Designing an antibody against DNA polymerase III subunit chi

A tryptophan sits among three arginines on a helical stretch of bacterial DNA polymerase III subunit chi. Together with nearby loops and strands, this stretch forms the target site for an antibody Fv.

Target sequence: MTEVSFHFNVPDRTAYTCRLVRKAHRMGATVVLAGPAPALAHFDRALWTFEDLEFLPHVMLRPGQAIEPRLRATRVWLAQDASEPGHHDVLINLGPDAPAGFESFGKLVEIVSADETERSAARARWRHYATRGYAIQKHEVTA

Starting design: VH: QVQLVQSGAEVKKPGASVKVSCKAFGYTDLDYSIHWVRQAPGQGLEWVGWIDMFDDVTNYAQKFQGRVTMTRDTSISTAYMELSRLRSDDTAVYYCARLDVKMRALGIWGQGTMVTVSS VL: DIQMTQSPSSVSASVGDRVTIACRASESISSKLNWYQQRPGKAPQLLIYAASSLHSGVPSRFSGSGSGTDFTLTINSLQPEDFATYYCQQALKSTRTFGGGTKLEIK

Computed backbone of the complex, before any changes:
Amino acid sequence: MTEVSFHFNVPDRTAYTCRLVRKAHRMGATVVLAGPAPALAHFDRALWTFEDLEFLPHVMLRPGQAIEPRLRATRVWLAQDASEPGHHDVLINLGPDAPAGFESFGKLVEIVSADETERSAARARWRHYATRGYAIQKHEVTA
Amino acid sequence: QVQLVQSGAEVKKPGASVKVSCKAFGYTDLDYSIHWVRQAPGQGLEWVGWIDMFDDVTNYAQKFQGRVTMTRDTSISTAYMELSRLRSDDTAVYYCARLDVKMRALGIWGQGTMVTVSS
Amino acid sequence: DIQMTQSPSSVSASVGDRVTIACRASESISSKLNWYQQRPGKAPQLLIYAASSLHSGVPSRFSGSGSGTDFTLTINSLQPEDFATYYCQQALKSTRTFGGGTKLEIK
């Protein structure tokens, strides 16, 4: 059953997300970042520029795009539809809604700042997972 | 209508702790946060922090980090603020207030709880 | 944290006067600025949110303006119940810092 975790009070969602992707990548996991196109474009840029001495190889997959065989070894994917990359280890949600197909992943990660609008949207997603019987791990980031 | 009712006045000695309650009436869900604001006699408003009634996540002003703990009891729709290692300059009226997310503002306030710290 | 500076710290005025109160943020907060009124011995009450939007039940003699770092609260034709302390509050960050307050006293 998919393991759901929420990370709260994140001061910089972009930097925090990039660090989580790096950690999962270093552990040998596949990571899918799913969300609307503007969020994917933002994180595509962030992942290339995140570290001066290290970058994270990743593929931005457009809707319906065929995956070239040479890219299949890539472990970090950005996609609007989380199912299209074909990887099932870690899903990071970049959008306001619960990502379709999250049930097929080993882990779903939600990252929430202290902003009240983000928190309000996150309550709806938490409720969505909880009412479907998922146990939710809470991680509170403190300054 | 929606109302916040706080616990009664407290008198404490330096070094003690105080726990103030804030009970919400007229709510059927937990989709809100409670902010705590204090006011020393003759002084302005000072933000202490908030607690989310849904997931019990908290956020404290840096000045109170390590001395304040905010909790909630969802079964009775009540938020709590506990302030430890009290000093005389913690003497204040402590208010709870509900954040309205659309307005990004504290639209509903409790009546306040006077906490007096004296030897 | 975003610092909020109010001026003046107090003002004396008569019923019927027009009063303007200033609030300055240490960094841009867009239009995310609230005004609260606190009458003596009472809890604060929301007056204006989003810099210029009147909260339900607030008389039209109150108005707010500004964006970025500089904001004003204006009371036209002051009434006896308007003698109170007024606080601005930034609403950009969840830390919700307040201005120092402006006490409006009867002349």

Every structure and binding outcome here is a model's prediction, not a measurement. Antibody residues are marked HC for the heavy chain or LC for the light chain and are numbered sequentially along each chain. Unmarked residues belong to the target. Each step makes one mutation in the working design, the best one so far.

Problem: Step 1 changes S to F at LC position 94, in CDR-L3, where the serine rests against the target's loop residue A114. What does a large aromatic ring do here?

Solution: The variant is predicted to bind far worse, and the serine stays. No reliable pose emerges to explain why, though the ring may be too bulky for the space beside A114.

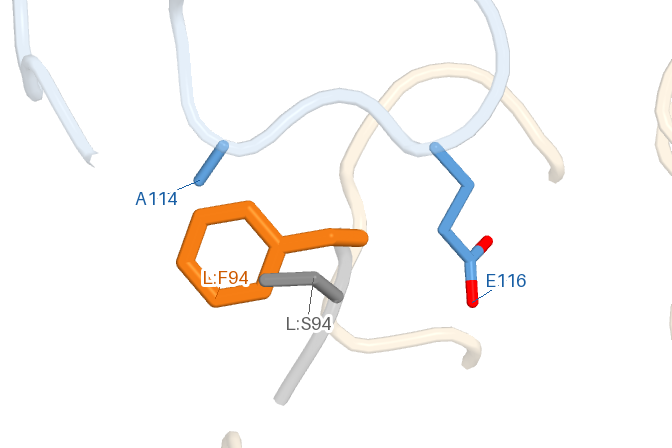
S to F at LC position 94 near A114 and E116, with the old side chain in gray, the new one in orange and target residues in blue. In every panel, a dashed line is a polar contact in that particular model; some don't hold up in repeat predictions, and the text doesn't count them.

Problem: HC F54, in CDR-H2, lies against R123, W126 and R127. How does F to M at HC position 54 fare in step 2?

Solution: Predicted affinity falls steeply, and the antibody cannot be placed with confidence. Methionine is hydrophobic too, but its flexible chain probably cannot replace a flat ring against tryptophan and arginine.

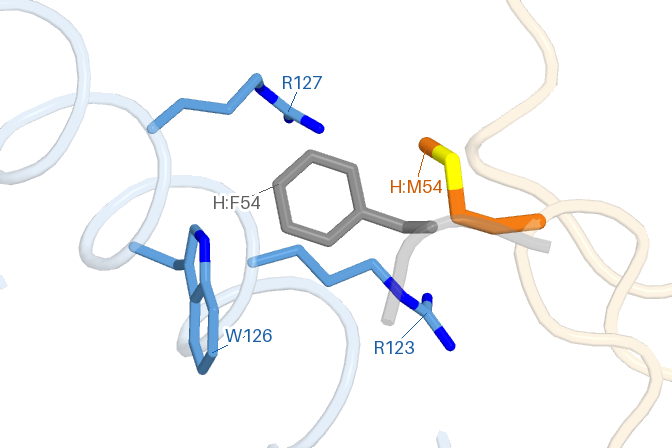
F to M at HC position 54, with target residues R123, W126 and R127.

Problem: Step 3 makes W to Q at HC position 50, in CDR-H2. The tryptophan presses against R119. What happens with a smaller, polar side chain?

Solution: It comes out far behind in the prediction, with no dependable pose. An indole offers arginine a broad, electron-rich face, which an amide likely cannot match.

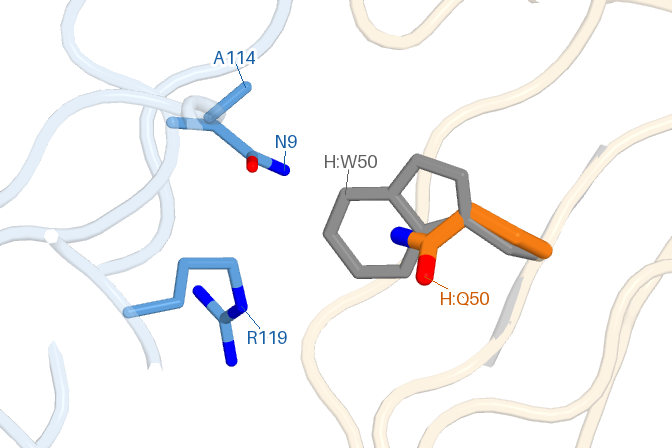
W to Q at HC position 50, overlaid on the earlier design's pose, with target residues N9, A114 and R119.

Problem: Step 4 tries F to T at HC position 54, replacing the ring that meets R123, W126 and R127. Does a short, branched residue suit this spot?

Solution: The mutation is predicted to be very harmful. Its contacts are uncertain, but threonine is probably too small to cover the surface that phenylalanine spans.

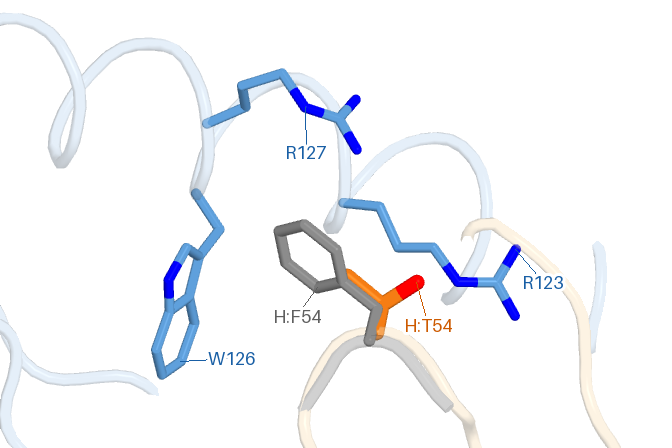
F to T at HC position 54, overlaid on the earlier design's pose, with target residues R123, W126 and R127.

Problem: Step 5 returns to the tryptophan lying on R119, with W to S at HC position 50. What follows from freeing that much space?

Solution: Predicted affinity is much lower, and the model settles on no clear arrangement. Taken with the glutamine result, this suggests that the large ring supports R119, the surrounding antibody loops, or both.

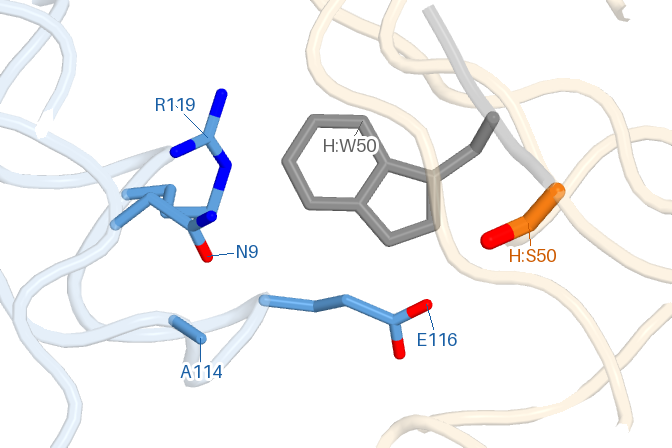
W to S at HC position 50, with target residues N9, A114, E116 and R119.

Problem: HC L99, in CDR-H3, leans on E116. Step 6 makes L to V at HC position 99. Does one carbon fewer matter?

Solution: The variant is predicted to bind much worse and yields no trustworthy pose. Valine is shorter and branches nearer the backbone, so it may miss E116 or alter the loop's shape.

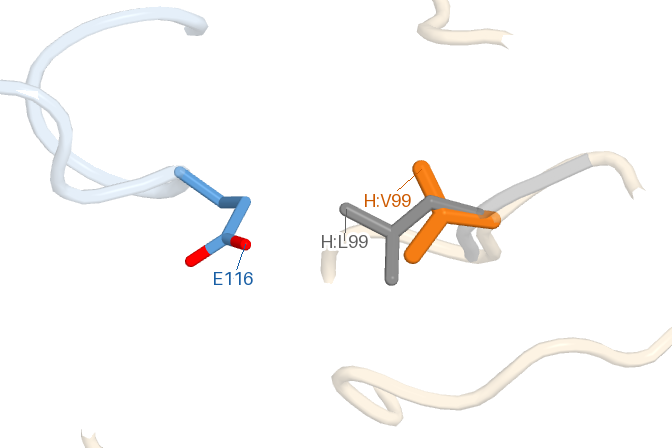
L to V at HC position 99, overlaid on the earlier design's pose, with target residue E116.

Problem: Step 7 makes S to T at LC position 94, keeping the hydroxyl of the serine beside A114 and adding a methyl group. How is that received?

Solution: It finishes far behind in the prediction, with its placement unresolved. Both threonine and phenylalanine are larger than serine, so space here may be tight.

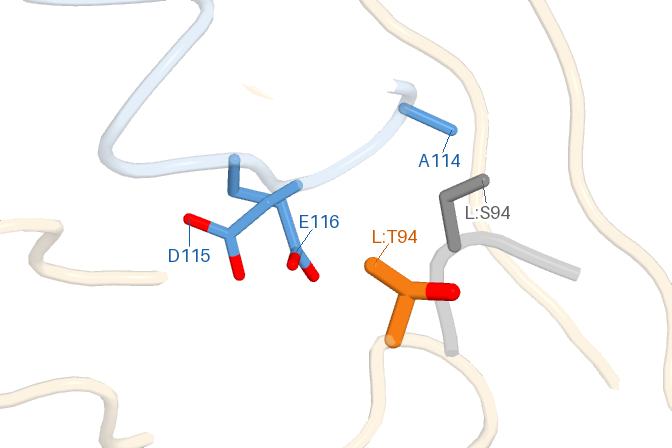
S to T at LC position 94, with target residues A114, D115 and E116.

Problem: HC N59, in CDR-H2, only grazes N9 and A114. What does step 8, N to S at HC position 59, do?

Solution: Predicted affinity falls sharply, and no convincing pose remains. Such faint contacts do not explain so large an effect. The starting design is still the working design.

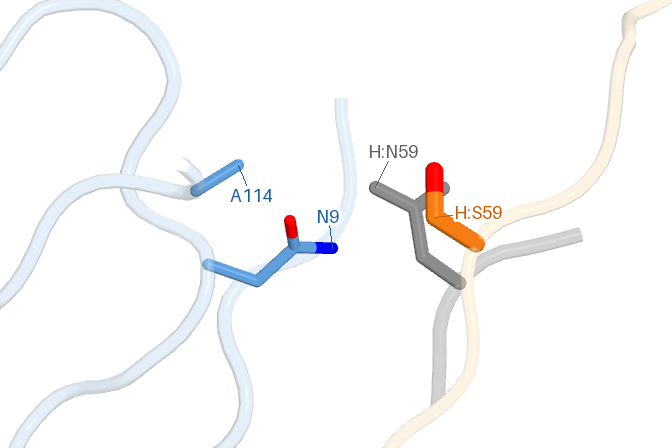
N to S at HC position 59, with target residues N9 and A114.

Problem: HC S33, in CDR-H1, just brushes R123. Step 9 makes S to D at HC position 33. What does a negative charge do here?

Solution: The variant is predicted to bind better and becomes the working design. HC D33 forms salt bridges with both R119 and R123, the likely source of the gain. Elsewhere, HC V57 picks up packing with N9, and HC R104 with E116. In exchange, HC D52 loses its packing with R119, HC F54 its packing with R127, and HC D55 its salt bridge to R119.

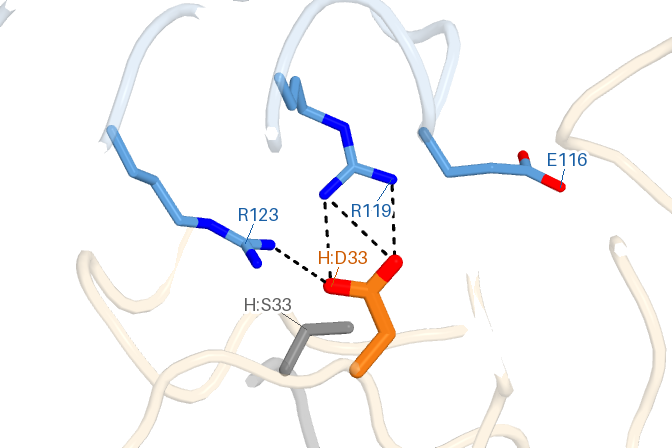
S to D at HC position 33, with target residues E116, R119 and R123.

Problem: HC F54 now touches R123 and W126. Step 10 makes F to Y at HC position 54. What difference does a hydroxyl make?

Solution: Predicted affinity rises, and the tyrosine is carried forward. Its ring touches the same residues, so its own contacts do not explain the gain. Neighboring HC D55 now meets W126 and recovers its original packing with F8 and backbone hydrogen bond to K138, suggesting a better seated loop.

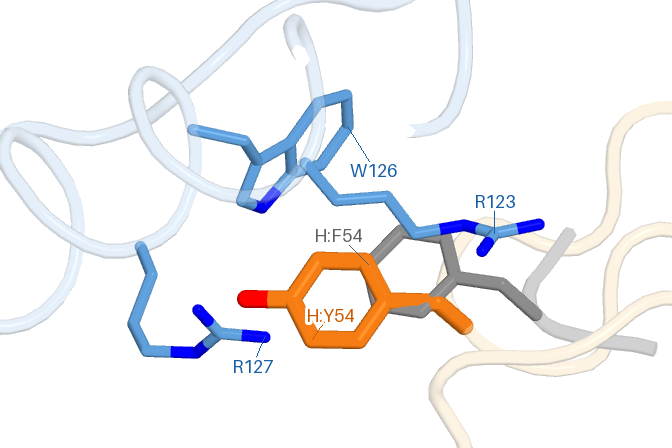
F to Y at HC position 54, with target residues R123, W126 and R127.

Problem: Step 11 makes R to S at HC position 104, in CDR-H3. The arginine forms salt bridges with D115 and E116, lies along E116 and hydrogen bonds to T117. How does serine compare?

Solution: The mutation is predicted to be very harmful and is dropped. No reliable pose is found, but a short, neutral residue presumably can neither reach this acidic patch nor balance its charge.

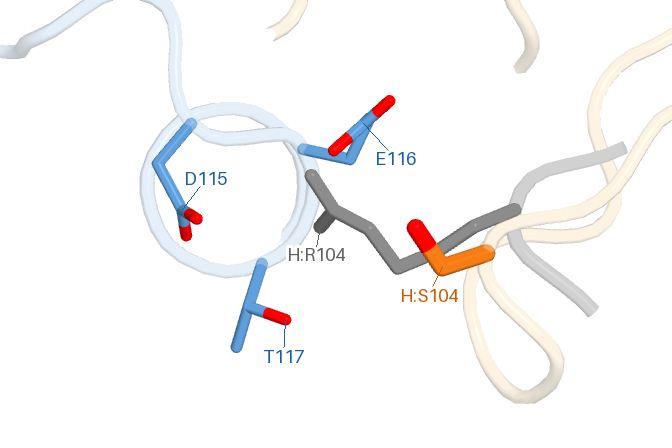
R to S at HC position 104, with target residues D115, E116 and T117.

Problem: HC D55, in CDR-H2, sits against F8 and W126 and makes a backbone hydrogen bond to K138. What comes of step 12, D to L at HC position 55?

Solution: Predicted affinity is far higher, and leucine joins the working design. It keeps those contacts and adds packing with R123, while HC V57 loses contact with K138. Burying a carboxylate against aromatic rings costs it favorable contact with water, and a neutral side chain likely avoids that penalty.

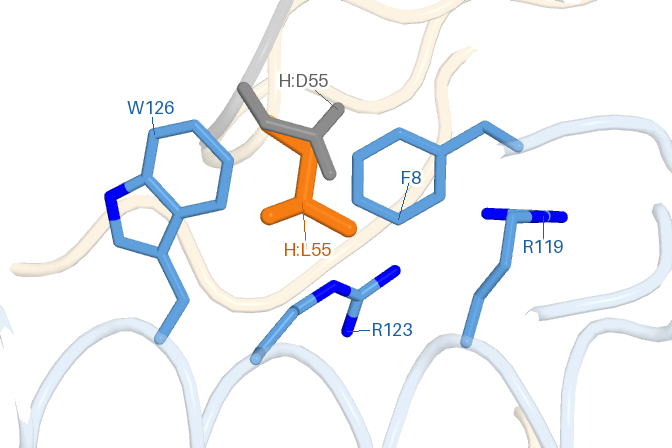
D to L at HC position 55, with target residues F8, R119, R123 and W126.

Problem: Step 13 makes Y to D at HC position 54, where the tyrosine rests on R123 and W126. How does an acid fare among these arginines?

Solution: It comes out far behind in the prediction, so tyrosine stays. The aspartate still touches R123 and gains a salt bridge to R127, but leaves W126. HC D56 also loses its salt bridge to K138, and HC T58 its backbone hydrogen bond to E140. As with methionine and threonine, the missing ring seems to be the problem.

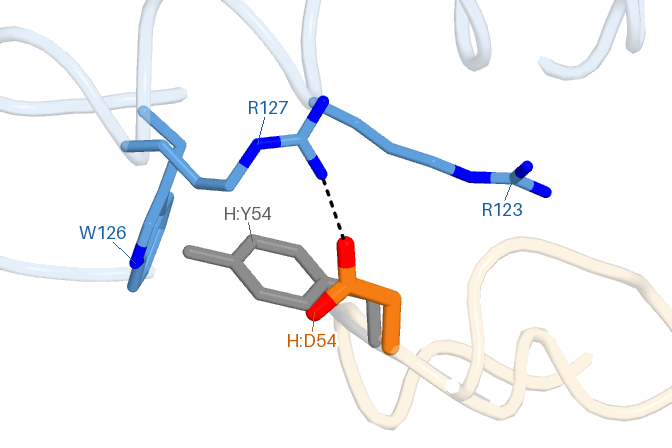
Y to D at HC position 54, with target residues R123, W126 and R127.

Problem: HC D31, in CDR-H1, has a salt bridge with R127 and a backbone hydrogen bond to R123. What does D to W at HC position 31 bring in step 14?

Solution: Predicted affinity is about the same, and the working design keeps aspartate. Tryptophan retains the backbone bond and lies against R123, A124 and R127. That packing may roughly offset the lost salt bridge.

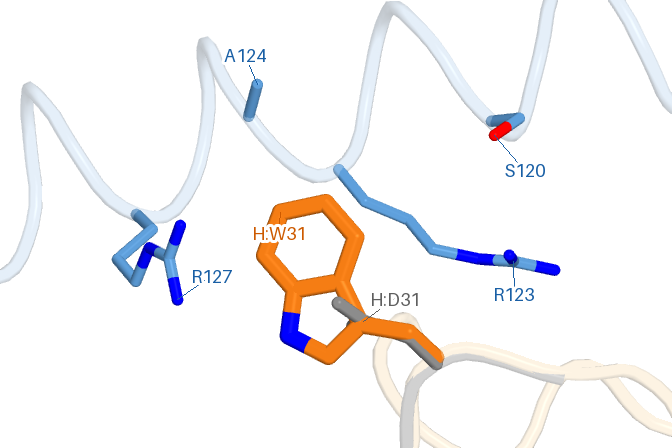
D to W at HC position 31, with target residues S120, R123, A124 and R127.

Problem: Step 15 makes L to Q at HC position 55. The leucine touches F8, R123 and W126 and has a backbone hydrogen bond to K138. What does a polar amide do in its place?

Solution: The mutation is predicted to be harmless but no real gain, so leucine stays. Glutamine keeps these contacts, also touches A122, and hydrogen bonds to the backbone of R119 and R123. Since polar and nonpolar residues fare alike, leucine's advantage over aspartate probably owes more to losing the charge than to hydrophobicity alone.

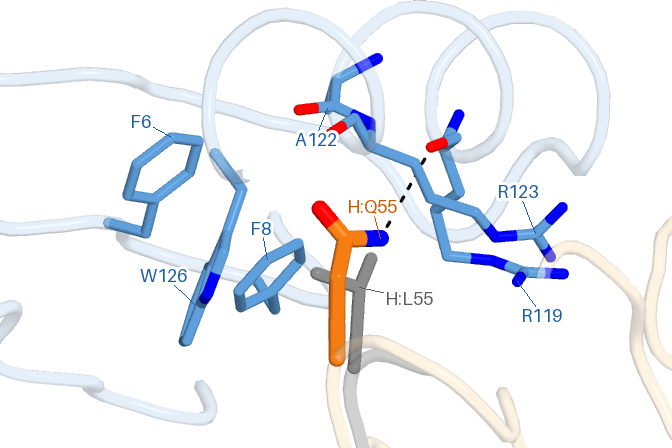
L to Q at HC position 55, with target residues F6, F8, R119, A122, R123 and W126.

The best design is the one from step 12. It carries S to D at HC position 33, F to Y at HC position 54 and D to L at HC position 55. It is predicted to bind far better than the start, with a confidently modelled interface.

Final design: VH: QVQLVQSGAEVKKPGASVKVSCKAFGYTDLDYDIHWVRQAPGQGLEWVGWIDMYLDVTNYAQKFQGRVTMTRDTSISTAYMELSRLRSDDTAVYYCARLDVKMRALGIWGQGTMVTVSS VL: DIQMTQSPSSVSASVGDRVTIACRASESISSKLNWYQQRPGKAPQLLIYAASSLHSGVPSRFSGSGSGTDFTLTINSLQPEDFATYYCQQALKSTRTFGGGTKLEIK

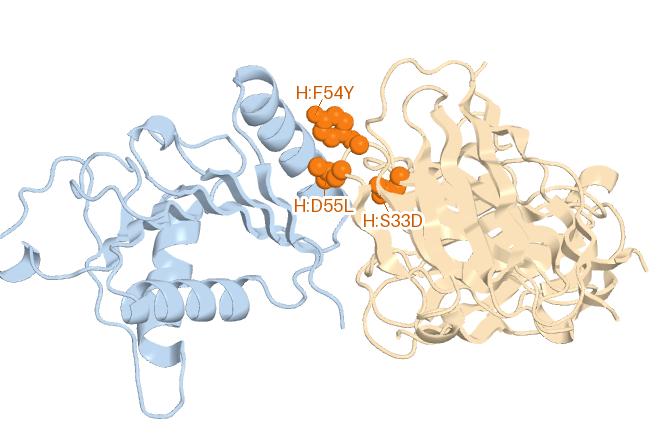
The whole final complex, with the target in pale blue, the antibody in pale orange and the side chains that differ from the start as orange spheres.

For this target, the predictions favor matched charges around an aromatic contact. Acids at HC positions 33 and 52 pair with R119 and R123, while HC R104 meets D115 and E116, and LC R96 also pairs with E116. HC position 54 favors a ring against R123 and W126, with tyrosine ahead of phenylalanine. HC position 55 favors a neutral residue, leucine or glutamine, against F8 and W126. Backbone hydrogen bonds from HC positions 55, 56 and 58 fasten that loop to K138, N9 and E140, and HC position 31 accepts either aspartate or tryptophan.

The predictions also favor keeping HC W50, HC N59, HC L99 and the small LC S94, the last three of which suffer from even conservative mutations in the starting design. They argue against removing the arginine at HC position 104, and against aspartate at HC positions 54 and 55, however close the target's arginines lie.